Mutating a helical minibinder against MazF

The site on the target, MazF (a transcriptional modulator of MazE/toxin), poses a problem of mixed chemistry. Hydrophobic side chains lie among charged and polar ones, on a surface made largely of strands and loops. A binder has to cover the greasy parts while leaving a partner, or access to water, for every polar group it approaches.

Target sequence: MERFVKGDVVVVPFPFSDLSTVKRRPALVVAAPGGDDIILCQITSQQIRDRYAVGITEADFTEGTLRKSSNVRPNRLFSASTNLILYRAGHLNDPAVTSVIDRIIEILQAE

Starting binder sequence: MSELERKILRDVERLISDLLEDFKIVRRNGNSPRAFLRAVQNLFAMMMRYYRQLADSGQISEEVYRELEDMLNEFERVLEELVNQ

In silico complex, binder last:
């Protein structure tokens, strides 16, 4: 089993929302607190109107890339078992990761 | 064949195509091909449990269920060959 760390961009399956099949989506690892579970933040290539979205481009990657410019969604935070991760697509630089984590903290502290 | 059955078959074909493209990324990025194969196997097991439930409830036919099983098994065999190269 591969180890995943904060800043990794991974591809994970999302379940059966239309009763048909899974979709593969990228996500950012925002915490790996130990054990088999990691904390992830959804990534999408869609234009997003919410004020928390953090845009990422090829320049934000230290390794790898996504096929298109994308938005990390700090309000779409979830945990998953590492055995569901299909692969690591890349790794974001520290400023990009910090921006996302700051937005998550802002969301968690908001009234 | 129902609209749901047609949609499932089409979407699974697309998923398989996408997973083959994922494998190319796995090779290029230095990810473990063996770990990717294991993750795909875990995914396919979950999918077949779901489709078994649909077949048991009559939402898909047993023939479509077996076709889905054949599609997933064939891709798994192809992927195993690629991983072993």

The binder has 85 residues in three helices. Helix 1 runs past the target's S20, V22, R24 and Y87, while helix 2 faces its L86, P13 and F16. All structures and changes in binding described here come from computation, not experiment. Each round mutates the baseline, meaning the best design so far, and is compared with it. Mutations always refer to the binder.

Round 1. N29M/E81R changes an asparagine at the end of helix 1, which only grazes the target's R88 and A89, and a helix 3 glutamate with no lasting target contact. Predicted binding is essentially unchanged, and neither mutation is kept. M29 reaches the target's E63, G64 and A89, while R81 stays out of the interface. The new contact may be too exposed to count for much.

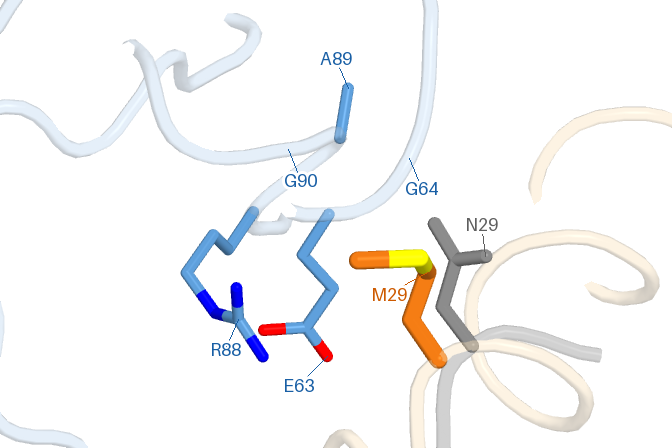
N29M beside target residues E63, G64, R88, A89 and G90, with the old side chain gray, the new one orange and the target's residues blue. Throughout, dashed lines are the polar contacts of just the one model drawn; only those that persist from model to model count as bonds in the text.

Round 2. A35S adds a hydroxyl to a helix 2 alanine that rests against the target's E2. The modelled interface neither improves nor deteriorates, so alanine stays. Serine keeps the contact and adds a hydrogen bond to E2. Such a bond probably does little more than replace one that each group could make with water.

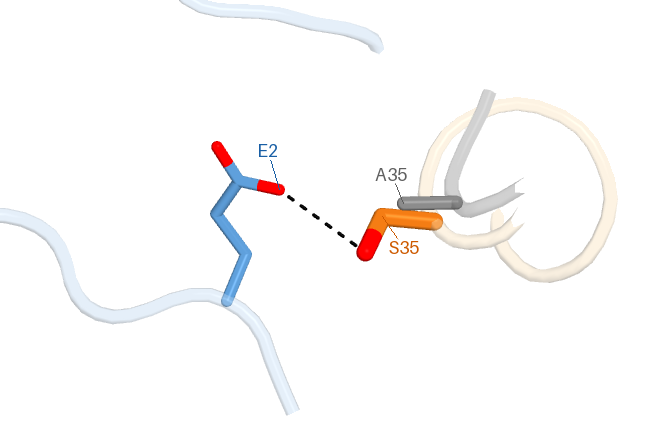
A35S with the target's E2.

Round 3. S32D places a negative charge in the loop between helices 1 and 2, where the serine's backbone hydrogen-bonds to the target's E2. The variant is predicted to bind about as well as the baseline and is set aside. D32 makes the same bond, which plausibly survives because it belongs to the main chain.

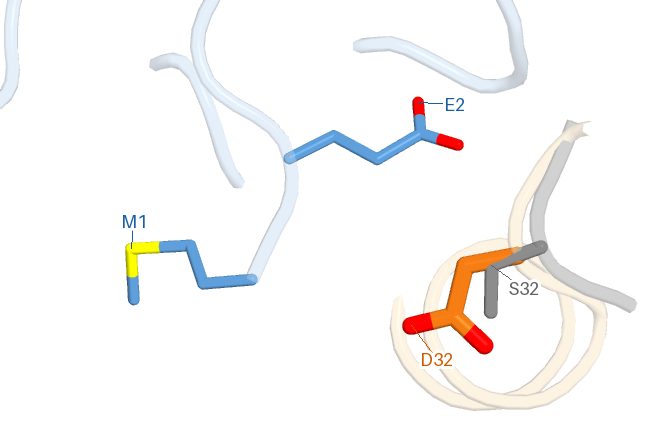
S32D near the target's M1 and E2.

Round 4. N31Q/Y50G alters two contacts. N31, in the loop, hydrogen-bonds to the backbone of the target's R88. Y50, on helix 2, lies against the target's F16 and L19 and hydrogen-bonds to the L19 backbone. Predicted binding holds level, and the baseline stands. Q31 preserves the bond to R88, but G50 scarcely reaches the target, and the binder's K7 loses its contacts with the target's D18 and S20. This end of the interface may contribute less than its appearance suggests.

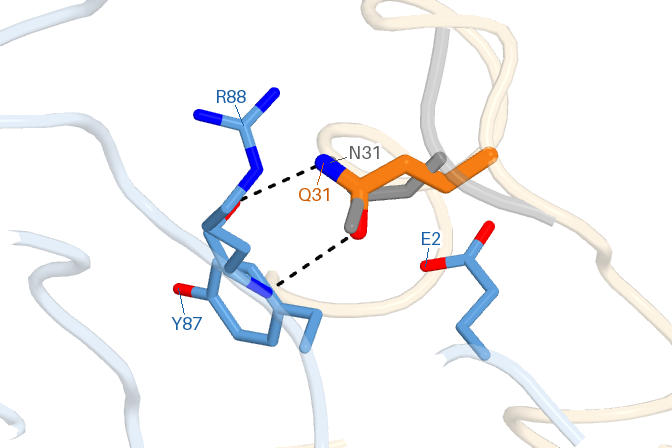
N31Q among the target's E2, Y87 and R88.

Round 5. E63A removes a charge from helix 3, at a position with no persistent target contact. There is no appreciable change in the modelled interface, and the mutation is dropped. Alanine makes no contact either, which probably explains the indifference.

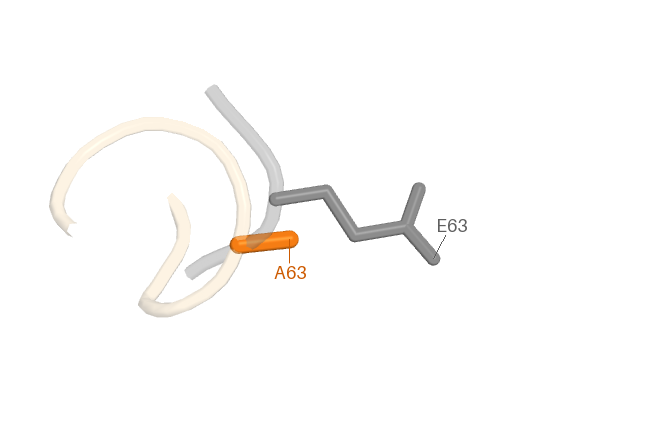
E63A, with no target residue close enough to be drawn.

Round 6. A39D/L43Y changes neighbouring turns of helix 2, where A39 sits against the target's L86 and L43 against its P13 and V22. The pair is predicted to bind far more weakly and is discarded. The complex can no longer be modelled reliably, so there are no new contacts to read. Aspartate may be stranding a charge against a leucine, or tyrosine may be too large for its space. This round cannot separate the two.

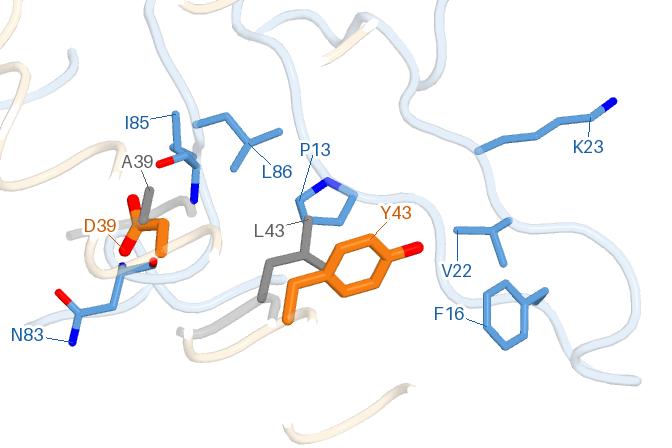
L43Y and A39D with the target's P13, F16, V22, K23, N83, I85 and L86.

Round 7. Y50G now comes alone, removing the ring that meets the target's F16 and L19 and the hydrogen bond to that leucine's backbone. Predicted binding stays about the same, and the baseline keeps its tyrosine. Glycine has no lasting contact. The binder's K7 and D11 move away from the target's D18 and gain hydrogen bonds to its T21. Either this rearrangement compensates or the tyrosine contributes little to begin with.

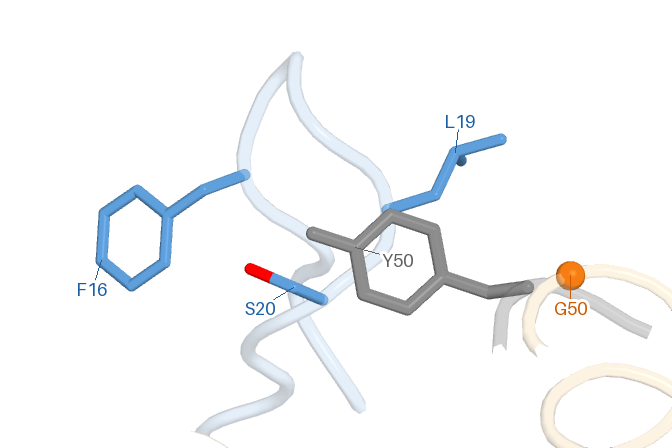
Y50G beside the target's F16, L19 and S20.

Round 8. V40I adds a carbon to a helix 2 side chain that just brushes the target's L86. The modelled interface is comparable to the baseline's, so valine remains. Isoleucine gets no firmer hold on L86, suggesting that this position is too peripheral to use the extra bulk. Elsewhere, the binder's M46 gains contact with the target's L84, and Y50 takes over from K7 and I8 against the target's S20.

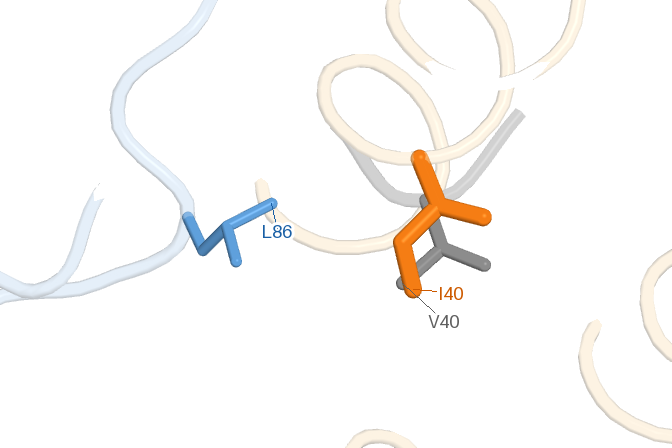
V40I with the target's L86.

Round 9. D11R/V26Y changes both ends of helix 1's binding face. D11 hydrogen-bonds to the target's S20, touches its T21 and lies close to the like charge of its D18. V26 leans on the target's Y87. The modelled interface deteriorates sharply, and both mutations are rejected. Locally the contacts look attractive: R11 forms a salt bridge with the target's D18, keeps the bond to S20 and reaches F16, while Y26 still meets Y87. However, the binder's L15 loses contact with the target's V22 and R24. One or both larger side chains may be levering the middle of the helix away.

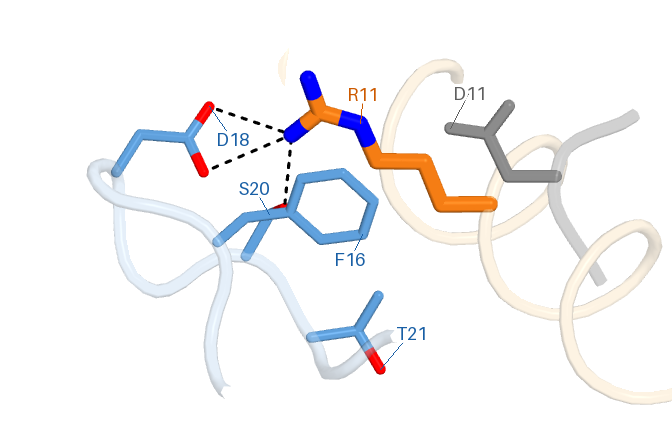
D11R near the target's F16, D18, S20 and T21.

Round 10. L15K/L54W replaces the helix 1 leucine that lies across the target's V22 and R24, along with a helix 2 leucine that makes no regular target contact. Predicted binding is much weaker, and the baseline is retained. K15 still touches V22 and hydrogen-bonds to its backbone, but no longer lies against R24. W54 reaches the target's L19, while the binder's K7 loses its salt bridge and D11 its hydrogen bond. A positive charge beside the target's arginine is a plausible cause, though the bulky tryptophan could also be responsible.

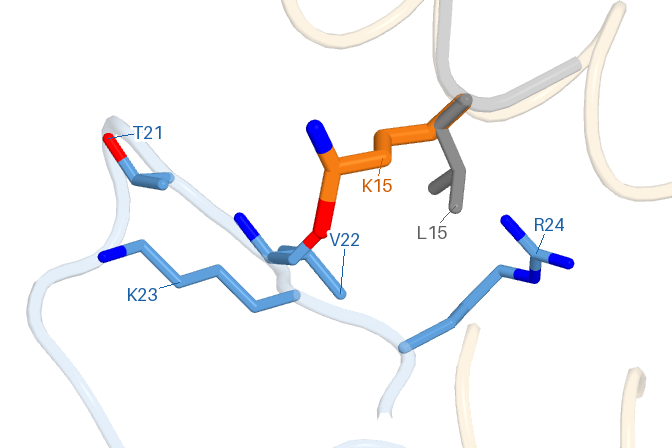
L15K with the target's T21, V22, K23 and R24.

Round 11. D22N swaps a carboxylate for an amide on helix 1. The aspartate sits against the target's R24 and Y87, forming a salt bridge with the arginine and a hydrogen bond with the tyrosine. The variant is predicted to bind far more weakly and is not kept. No dependable bound arrangement emerges. Since asparagine is nearly the same size, the likely cause is the loss of the charge and of an oxygen that accepts hydrogen bonds.

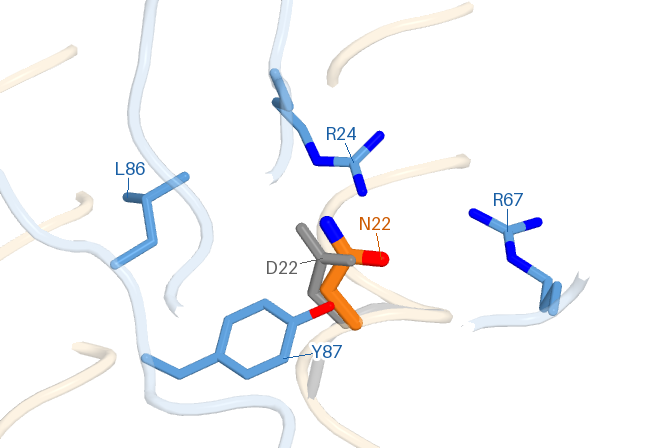
D22N, laid onto the earlier design's pose, with the target's R24, R67, L86 and Y87.

Round 12. P33L/Y50G replaces the proline at the start of helix 2, which has no stable target contact, and again removes the tyrosine lying against the target's F16 and L19. The change makes no real difference to predicted binding, and neither mutation is adopted. Both new residues stay clear of the target, and the binder's K7 shifts from the target's S20 to T21. As in rounds 4 and 7, the tyrosine appears dispensable.

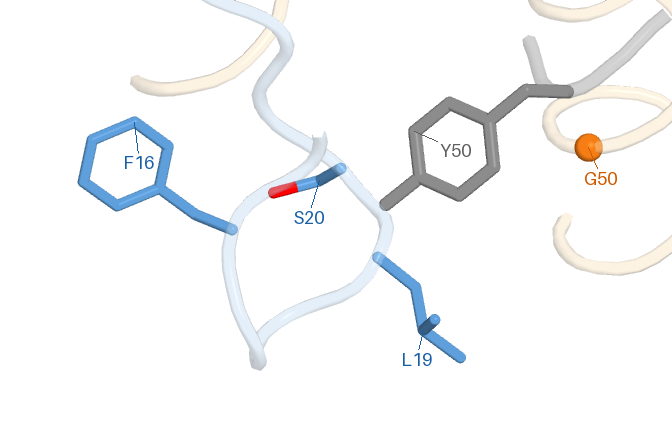
Y50G with the target's F16, L19 and S20.

Round 13. L15F/L43T changes two leucines that share the target's V22. L15, on helix 1, also touches the target's R24, and L43, on helix 2, its P13. This design is predicted to bind more tightly and becomes the baseline. F15 spans V22, K23 and R24, while T43 keeps P13 and gives up V22. The ring may cover this stretch more fully, with the smaller threonine making room, but neither mutation is tested alone. The gain comes even though the binder's K7 loses its salt bridge to the target's D18, and D11 moves away from that like charge and loses its bond to S20.

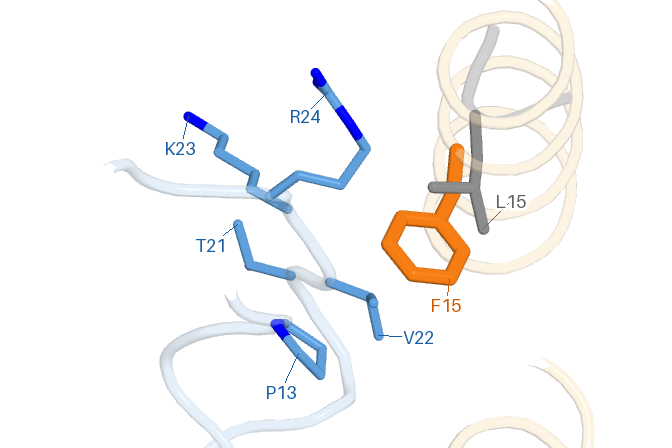
L15F among the target's P13, T21, V22, K23 and R24.

Round 14. A35R puts a long, positive side chain in place of the helix 2 alanine that touches the target's E2. The modelled interface improves, and the mutation joins L15F/L43T in the baseline. A salt bridge with E2 might seem the obvious explanation, but none appears. Instead R35 lies against the target's F4 and hydrogen-bonds to the backbone of its I85. The benefit probably comes from reach, since neither alanine nor the serine of round 2 engages these partners.

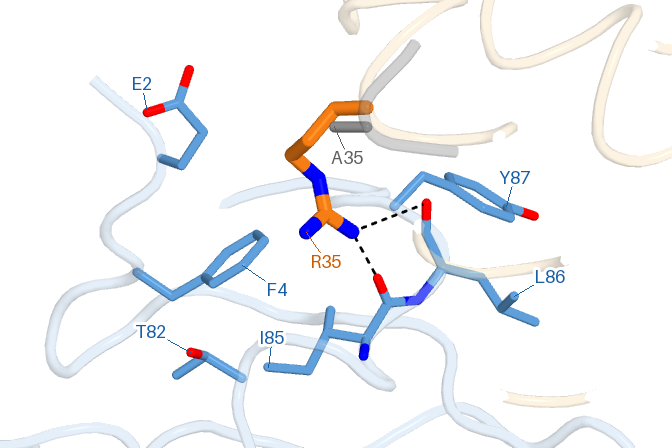
A35R with the target's E2, F4, T82, I85, L86 and Y87.

Round 15. D22W/A39T replaces the aspartate that pairs with the target's R24 and Y87, and enlarges the alanine facing its L86. Predicted binding falls steeply, so both mutations are discarded. The modelled placement of the binder is too uncertain to show contacts. Given round 11, losing the carboxylate could account for the whole effect, which leaves the tolerance for threonine at position 39 unknown.

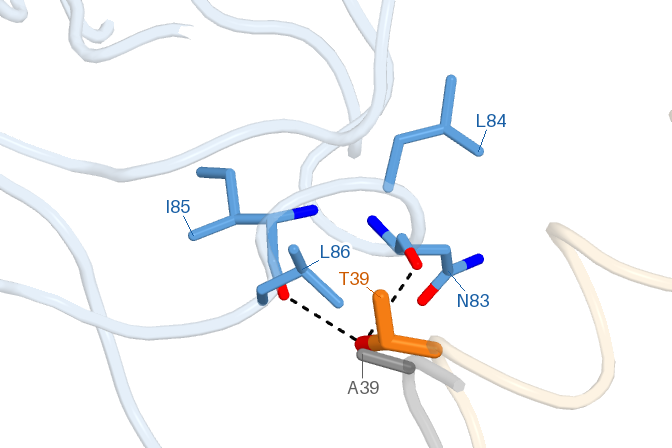
A39T beside the target's N83, L84, I85 and L86.

Round 16. D11S shortens and neutralizes a helix 1 residue that has no consistent target contact in the current baseline. The variant is predicted to bind much as before and is not taken forward. S11 hydrogen-bonds to the backbone of the target's V22, and the binder's L4 and K7 replace Y50 against the target's S20. As in round 2, the added bond may merely substitute for water.

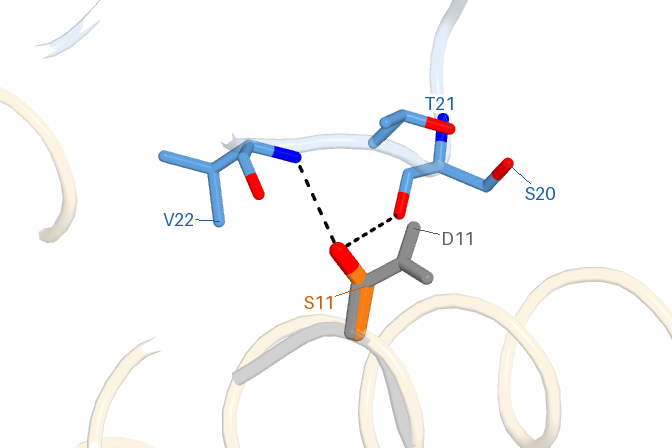
D11S near the target's S20, T21 and V22.

Round 17. D11S/N31Q combines the same mutation of the disengaged aspartate with a longer amide in the loop. N31 now touches the target's Y87 as well as bonding to the backbone of its R88. The modelled interface shows no clear gain or loss, and the baseline stays. S11 again bonds to the target's V22, while Q31 keeps the bond to R88 and rests on that residue instead of Y87. The binder's F36 also leaves Y87, while M47 and Y50 gain contact with the target's F16. These exchanges seem roughly to cancel.

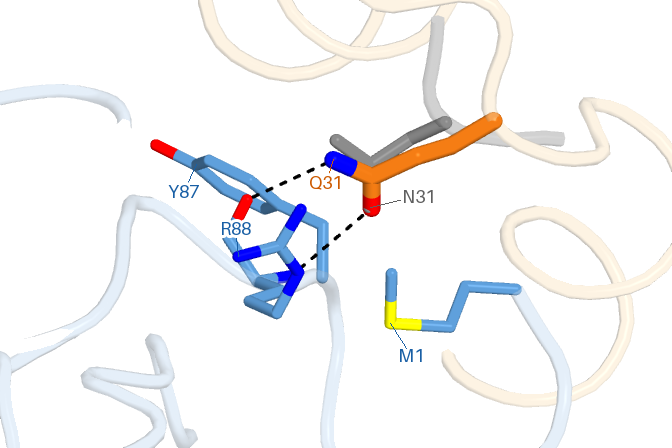
N31Q with the target's M1, Y87 and R88.

Round 18. N31Q alone lengthens the loop residue that touches the target's Y87 and bonds to the backbone of its R88. Predicted binding is again level with the baseline, which keeps asparagine. Glutamine maintains the hydrogen bond, although both it and the binder's F36 lose touch with Y87. Either amide appears able to serve here.

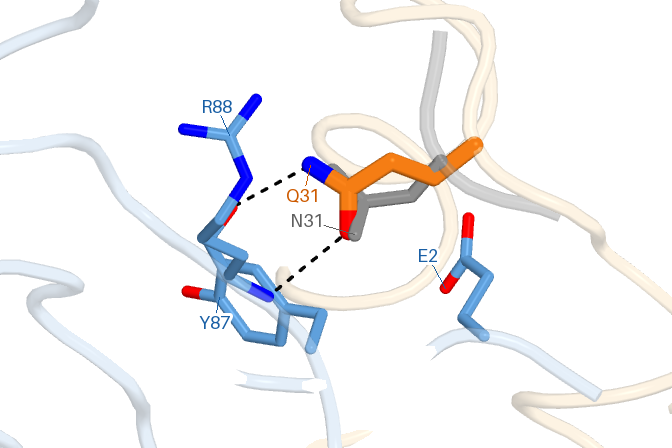
N31Q beside the target's E2, Y87 and R88.

The best design overall is the one from round 14, carrying L15F/A35R/L43T. It is predicted to bind far more tightly than the starting design, and its interface is modelled with confidence.

Final binder sequence: MSELERKILRDVERFISDLLEDFKIVRRNGNSPRRFLRAVQNTFAMMMRYYRQLADSGQISEEVYRELEDMLNEFERVLEELVNQ

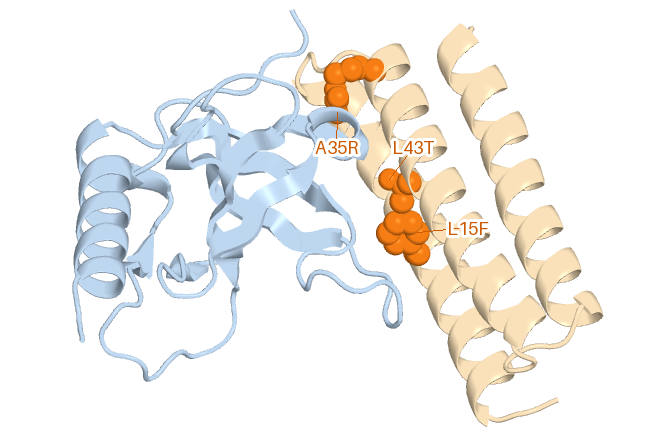
The whole final complex, with the target pale blue, the binder pale orange and the side chains that differ from the start shown as orange spheres.

Against this target, the predictions favor a binder built around the target's R24 and Y87. Binder position 22 should be an aspartate, which engages both. The binder's D18 adds another salt bridge to R24, and its L19, I25 and V26 supply surrounding hydrophobic contact, although their individual contributions are untested.

Next to this anchor, the predictions favor phenylalanine at binder position 15, covering the target's P13 and V22 to R24, together with a small threonine at 43. On helix 2, position 35 does best with an arginine that reaches the target's F4 and the backbone of its I85. The binder's F36 and A39 cover the target's L86, while its M46 and M47 meet the target's F14. In the loop, either asparagine or glutamine at 31 can bond to the backbone of the target's R88.

The clearest thing to avoid is removing the carboxylate at 22. A39D/L43Y, D11R/V26Y and L15K/L54W are also strongly disfavored, but only as pairs. Each combines a new charge with a larger aromatic side chain, so either could be at fault. At the margins, the binder's Y50 can be removed, and serine at 11 or methionine at 29 can add contacts, with little effect on predicted binding.